The target is a DUF1917-domain-containing protein from Fungi incertae sedis.

Target sequence: MTYISKLAMSTSGTAKVSIPTQTFDTYWLWAKSPSKDFVSGPRTGKWMLFYDKSVLDDKWAAVKRLVEQDLLGGVAKCSTAMENPNATSSKSGVIIVYTPDYQDEEDVYRIAAILHEKLDYKKPMYYKTDEQTYAGAYRKTGSTKNHIYRYPPG

Starting minibinder: YDDDYYNEYAAEKLSLKVILNRLKKEYGKSLSDFKSVDEFIAFMKKIGTDAPEDFVFRKIVEEFMKKQ

Computed backbone of the complex, before any changes:
């Protein structure tokens, strides 16, 4: 086999750590717990963390580790460098950390506390349900409640 | 501000458009080739695309199918 064939075989499984700010061919990067079953539905929701792209890659790596350690709700995703025309700036990205049931406030706030501590998130963190995310798309004037929880609680 | 302008629904819609473009280019299929959201998701998983099991994404696919 030639050098090219040997190299191709050795790199197929290492396309590797996908890095948010270096990803241009998909909109989301995903992290999934190896042991928690997460089922998205009308009861699921998310904490939203916004970061400047200068730190986004490091923060995403930290969130992935937390998901893989089963410390969170089982799934997270991060925006990439793919253009988002609905943002006023290309400087920021978002990390979305799902929780399985928005009515389980103890679990929801447990997860927020971990994110606050481990990611040093110094500004208020806001939580939306998946139903709110979808419903907001249809209600241009009905977005008076963009979240149901805030961390720290206020 | 970034929090105010980040619309996850819009982002998921763009994600679907990217996926549909690849579906057309690589497999010659459009969304109308599928009878249901579940059939579409199953095909995406079969060809190795990271198709999310995500409530918002599924609803957006459902919307796109209704407009055909």
């Amino acid at each position: 086999m030639t050098y090219i064939s040997k190299l191709a075989m050795s790199t197929s499984g290492t396309a590797k750590v996908s890095i948010p700010t270096q990803t241009f061919d998909t909109y989301w990067l995903w992290a999934k717990s190896p042991s928690k079953d997460f089922v998205s539905g009308p009861r699921t929701g998310k904490w939203m963390l916004f970061y400047d792209k200068s730190v986004l890659d490091d923060k995403w790596a930290a969130v992935k580790r937390l998901v893989e350690q089963d410390l969170l709700g089982g799934v997270a995703k991060c925006s990439t460098a793919m253009e988002n025309p609905n943002a006023t700036s290309s400087k920021s990205g978002v990390i979305i950390v799902y929780t399985p049931d928005y009515q389980d406030e103890e679990d929801v706030y447990r997860i927020a506390a971990i994110l606050h501590e481990k990611l040093d998130y110094k500004k208020p963190m806001y939580y939306k349900t998946d139903e709110q995310t979808y419903a907001g798309a249809y209600r241009k004037t009905g977005s008076t409640k963009n979240h149901i929880y805030r961390y720290p609680p206020g | 501000y970034d929090d105010d302008y980040y619309n996850e629904y819009a982002a998921e819609k763009l994600s679907l458009k990217v996926i549909l473009n690849r579906l057309k280019k690589e497999y010659g299929k459009s969304l109308s080739d599928f009878k249901s959201v579940d059939e579409f998701i199953a095909f995406m998983k079969k060809i190795g695309t990271d198709a999310p099991e995500d409530f918002v994404f599924r609803k957006i696919v459902e919307e796109f199918m209704k407009k055909q």

All structures and binding outcomes here were computed, and none was measured.

## Design 1: Y6D+F55P

Given Y6D+F55P, the model expected weaker binding, and it could not place the binder reliably. Binder Y6, in the opening loop, had rested against target W28, F50 and V94, while F55 in helix 3 covered target S40, G41, P42, D130 and E131. Losing either ring could plausibly have hurt. The starting design remained the incumbent.

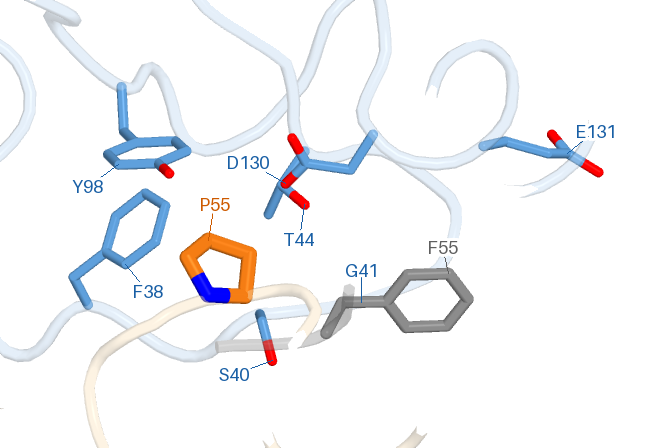
F55P near target S40, G41, D130 and E131, with the old side chain gray, the new one orange and the target's residues blue. Dashes in these pictures mark polar contacts in a single prediction; the text counts only contacts that most of the models share.

## Design 2: E8R+R22N+P52K

E8R+R22N+P52K weakened predicted affinity and shifted the pose. Binder E8, in helix 1, had formed salt bridges with target K46 and K77, whereas arginine only grazed the target. Loop residue P52 had leaned on target W30, and its replacement put a positive charge near target K32. Position 22 had no stable contact either way. Charge repulsion is a likely contributor.

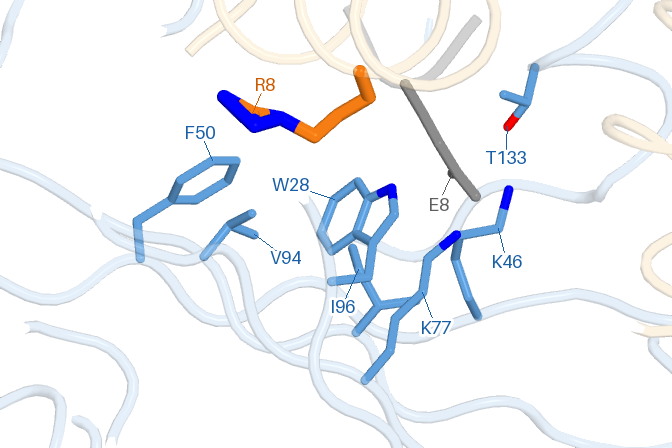
E8R with target W28, K46, F50, K77 and V94.

## Design 3: E8R+S15N

Per the model, E8R+S15N probably impaired recognition, leaving no trustworthy pose. Binder S15 had only brushed target Y27 and W28. Suspicion again fell on arginine beside the target's lysines, though it was never tested alone.

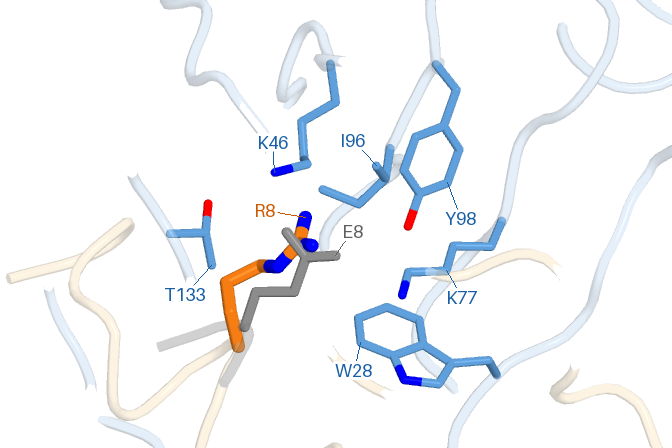
E8R near target K46, K77 and Y98.

## Design 4: D3N

D3N left the modelled binder about as sticky as the incumbent. The aspartate had no lasting contact, and asparagine just reached target T88. The pose moved, with binder V18 taking over from A11 against target Y27. The swap was not kept.

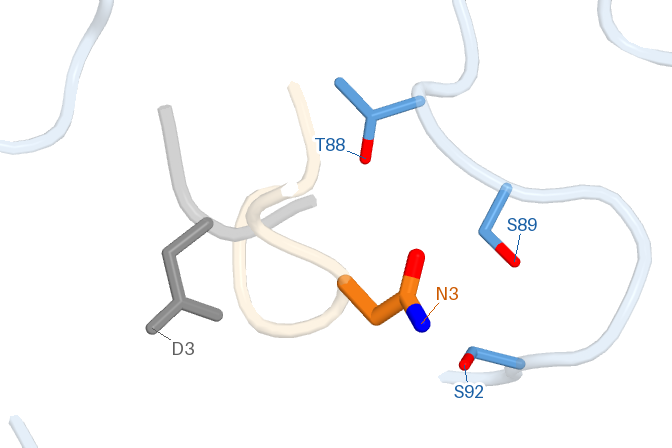
D3N near target T88, S89 and S92, with the old binder laid onto the new pose.

## Design 5: E63R

Predicted affinity for E63R stayed about the same. The glutamate in helix 3 had packed against and hydrogen-bonded to target Y134, while arginine lay against target Y138. One tyrosine contact apparently substituted for another, and the incumbent stayed.

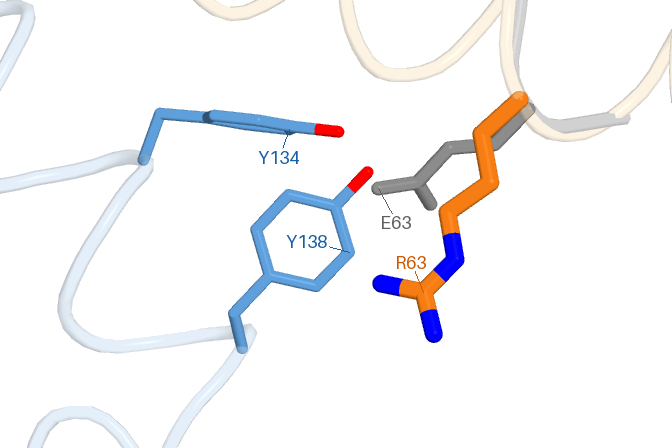
E63R beside target Y134 and Y138.

## Design 6: D2M+L14Q+V56H

With D2M+L14Q+V56H, expected binding diminished and the pose became uncertain. Binder D2 had no regular partner, but L14 had packed on target Y27 and P85, and V56 on target D130 and T133. Making both of those hydrophobic positions polar may have spoiled the fit.

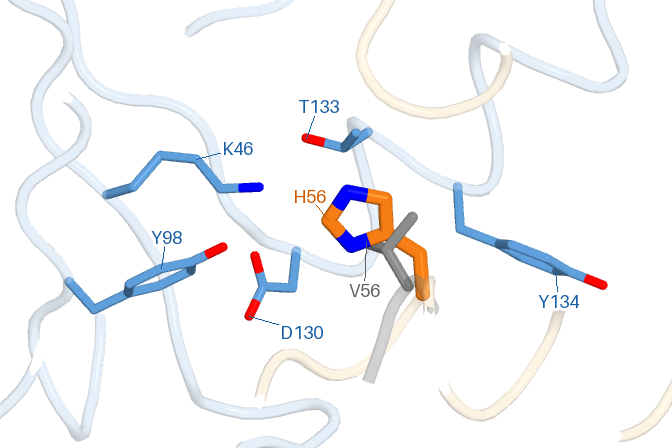
V56H near target D130, T133 and Y134.

## Design 7: A11L+E53G+F55Q

A11L+E53G+F55Q left predicted affinity essentially as it was. In a shifted pose, binder L11 kept alanine's contacts with target Y27 and W28 and added N84. Binder G53 and Q55 hydrogen-bonded to target S40, but Q55 gave up much of the ring's packing. Gains may have offset losses, and nothing was carried forward.

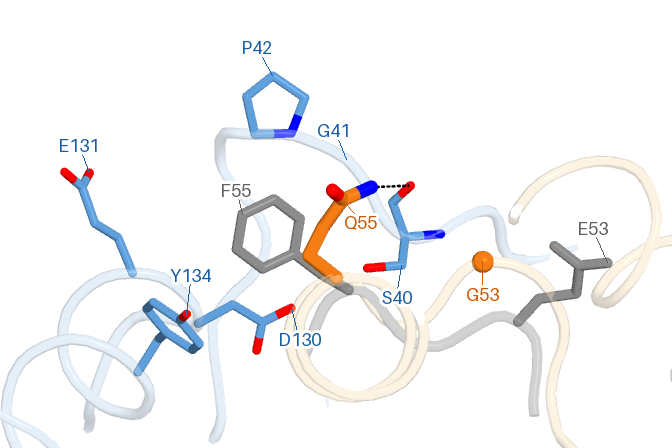
F55Q and E53G near target S40, G41 and P42.

## Design 8: A10L+E53Q

The model suggested that A10L+E53Q probably left recognition intact. Binder position 10 still sat against target N86, and position 53 still skimmed target S40. Neither found a new partner, and neither swap was kept.

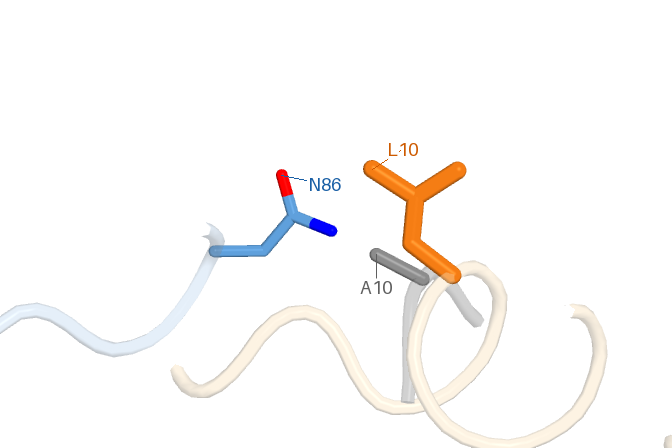
A10L beside target N86.

## Design 9: E8S

E8S made the binder no more or less sticky in the prediction. Yet the short serine lost the salt bridges to target K46 and K77, the hydrogen bond to Y98 and the packing on T133. The contacts do not explain why this cost so little. The incumbent kept E8.

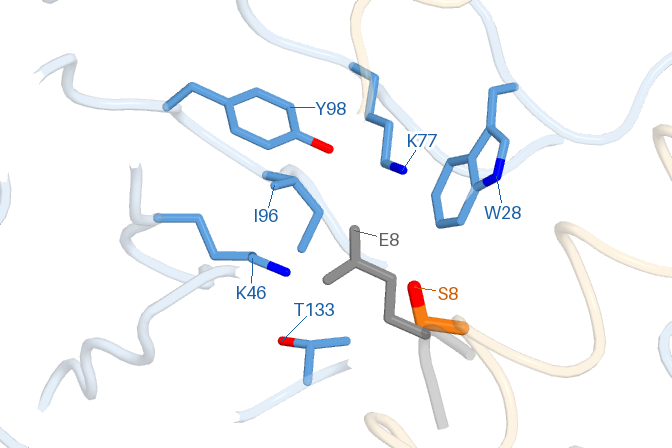
E8S near target K46, K77, Y98 and T133.

## Design 10: D3E+T49N+F55Y

Predicted affinity for D3E+T49N+F55Y went up. In an altered pose, the longer acid at binder position 3 packed on target F50 and formed a salt bridge with target K123, reach that aspartate had lacked. Binder Y55 kept most of phenylalanine's contacts, and position 49 stayed unengaged. E3 is a tempting explanation, but no swap was isolated. All three entered the new incumbent.

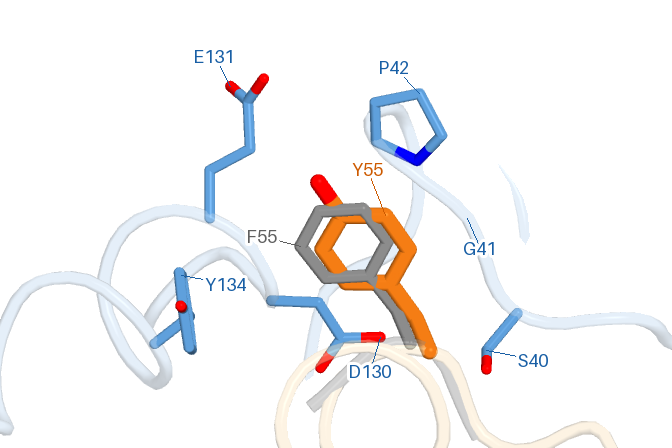
F55Y against target S40, G41, P42 and D130.

## Design 11: E8S

Given E8S on this new background, the model expected poorer binding. Serine again lost the links to target K46 and K77. This time the pose also shifted, and binder E3 parted from target K123. That knock-on loss may be why a previously tolerated swap was now rejected.

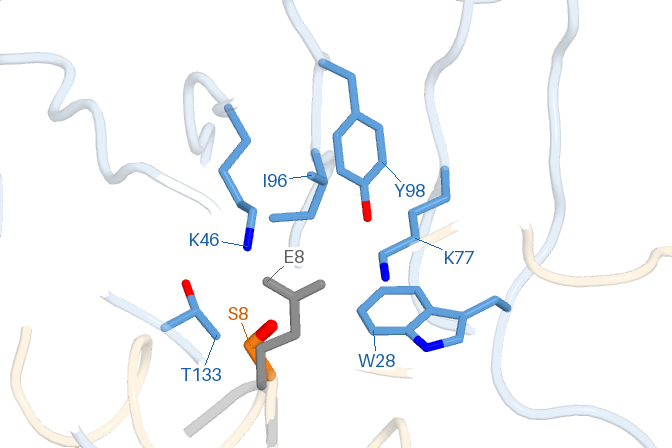
E8S near target K46, K77 and T133.

## Design 12: E8D+A11G+L14F

E8D+A11G+L14F reduced predicted affinity. Binder D8 kept a salt bridge to target K46 and traded K77 for K128, while F14 spread over target Y27 and the M82–P85 loop. Position 11 remained marginal. The contacts offer no clear cause, although glycine can destabilize a helix.

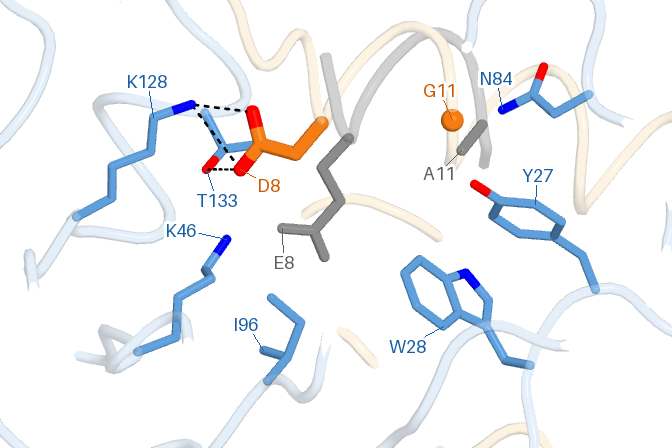
E8D and A11G near target Y27, K46, N84 and K128.

## Design 13: V18A

Per the model, V18A probably enhanced recognition. Valine in helix 1 had touched target Y27 and M82. Alanine kept only M82, and binder A11 settled against Y27. The smaller side chain, which also suits helices better, may have let the helix seat more comfortably. This became the incumbent.

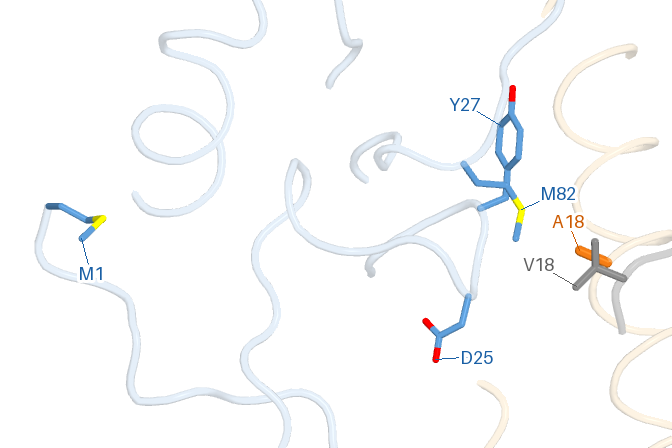
V18A near target Y27 and M82.

## Design 14: D2Y+E8W+Y55T

D2Y+E8W+Y55T rendered the modelled binder far less sticky, with no dependable pose. Binder D2 had been idle, but tryptophan brought a bulky ring to the site by target K46 and K77, and threonine removed the ring lying on target S40–P42. Either could have contributed.

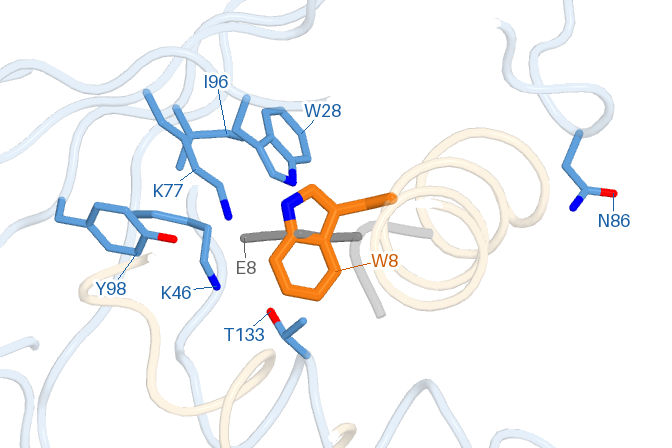
E8W among target W28, K46, K77 and I96.

## Design 15: Y6F

Predicted affinity for Y6F went down. Phenylalanine kept tyrosine's contacts with target F50 and V94 and added W28, M48 and I96. But the pose moved, and binder D4 lost its hold on target Y126, K128 and H147. Without its hydroxyl, the ring may have settled further into the hydrophobic patch at the loop's expense. Y6 stayed.

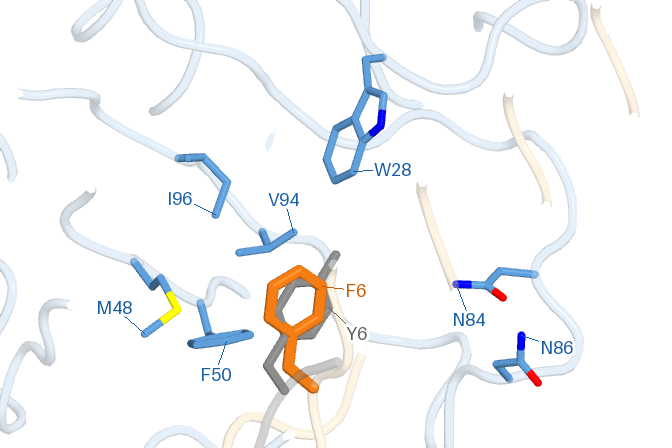
Y6F among target W28, M48, F50, V94 and I96.

## Design 16: E8Q+E53N

With E8Q+E53N, the model expected improved binding. Binder Q8 exchanged its salt bridges for a hydrogen bond to target K46 and packed on I96 and T133. Binder N53 added packing on target W30 and a backbone-to-backbone hydrogen bond with S40. Nearby, binder D54 paired with target K77, and R58 bonded to the backbone of target S40. The gain may reflect this whole rearrangement, and both swaps joined the incumbent.

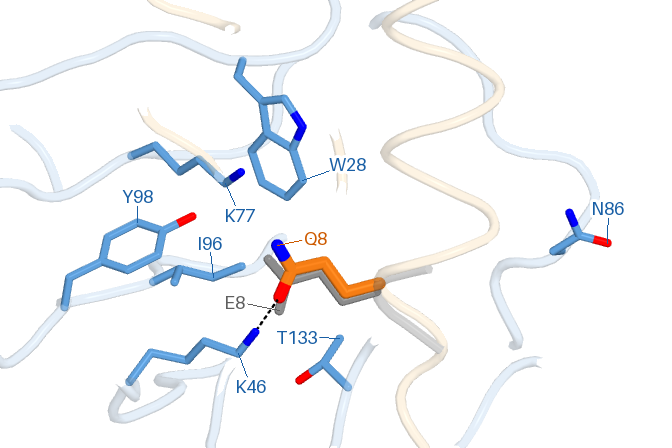
E8Q near target K46, K77, I96 and T133.

## Design 17: D50Q

D50Q weakened predicted affinity. The binder's loop aspartate had packed on target W30 and K32 and formed a salt bridge with that lysine. Glutamine kept only W30, and the N53–W30 and R58–S40 contacts from binder to target disappeared too. The charge pair probably helped anchor the loop, and D50 stayed.

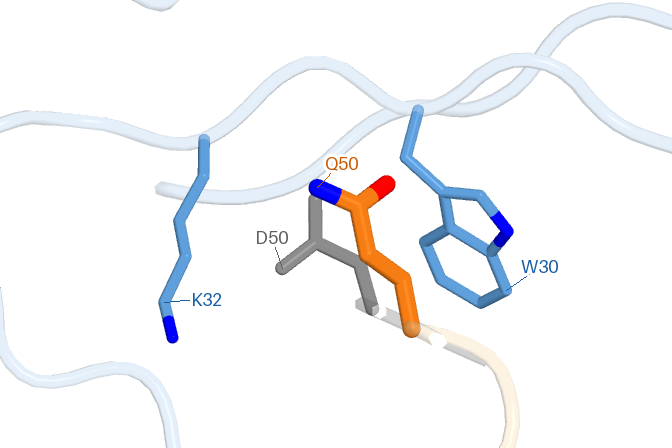
D50Q beside target W30 and K32.

## Design 18: E3Q+K59Y

By the model's account, E3Q+K59Y probably impaired recognition. Binder Q3 still packed on target F50 and K123 but could not form the salt bridge. In helix 3, Y59 lay on target Y134 as lysine had, while binder Y9 lost that contact and D50 lost target K32. The missing charge pairs are plausible causes.

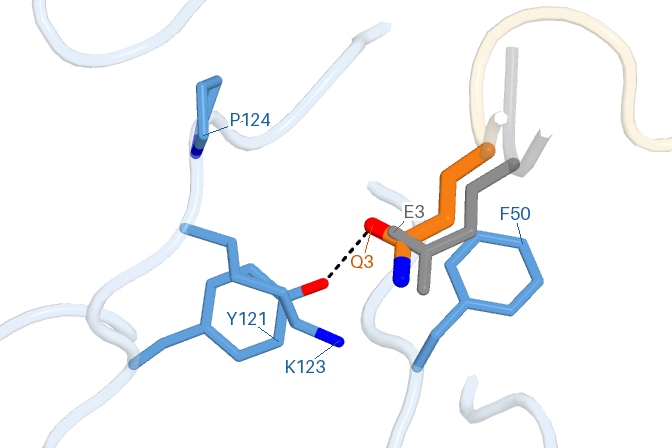
E3Q near target F50 and K123.

## Design 19: A10T+R58Y

A10T+R58Y made the binder much less sticky in the prediction. Binder T10 loosened alanine's contact with target N86, and Y58 lost arginine's hydrogen bond to the backbone of target S40. Binder D50 and N53 also came away from target K32 and W30, respectively. The middle loop seems to have lost support, though the blame cannot be divided between the swaps.

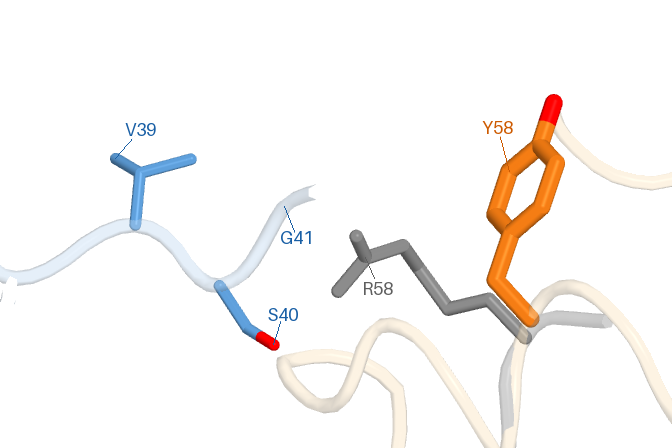
R58Y near target V39, S40 and G41.

## What this target wants

The best overall was design 16, carrying D3E+E8Q+V18A+T49N+E53N+F55Y. Its predicted binding was far better than the start's, with a confidently modelled interface.

Final sequence: YDEDYYNQYAAEKLSLKAILNRLKKEYGKSLSDFKSVDEFIAFMKKIGNDAPNDYVFRKIVEEFMKKQ

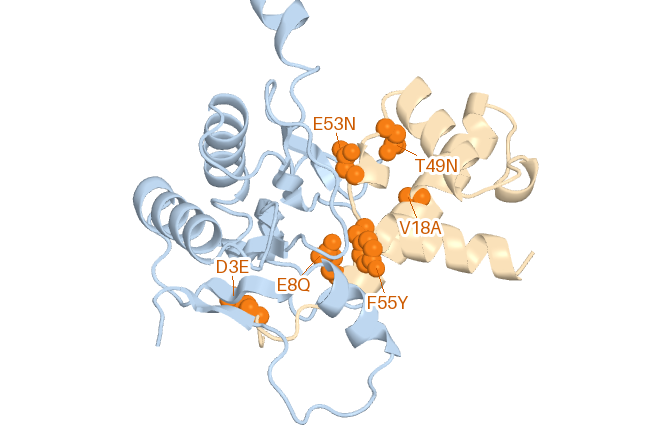
The whole final complex, with the target pale blue, the binder pale orange and the side chains that differ from the start as orange spheres.

The predictions favor binder acids facing the target's lysines: E3 at K123, D50 at K32, and E12 and D54 at K77. Binder position 8 did well as glutamate or, alongside N53, as glutamine bonded to target K46. Serine there depended on the background, and every design with arginine or tryptophan there fared worse.

They also favor tyrosine at binder position 6, against target F50 and V94, with D4 holding the nearby H147. Helix 1 did best with a small alanine at 18 by target M82, and L14 against target Y27. Around target S40, the preferred binder arrangement combined hydrogen bonds from N53 and R58 with a ring at 55, although one design tolerated glutamine there. Binder Y9, V56, K59 and E63 gathered around target Y134, with position 63 accepting either charge.

The predictions argue against neutralizing D50, placing positive charges beside the target's lysines, and adding hydrophobic contact that displaces neighboring polar bonds.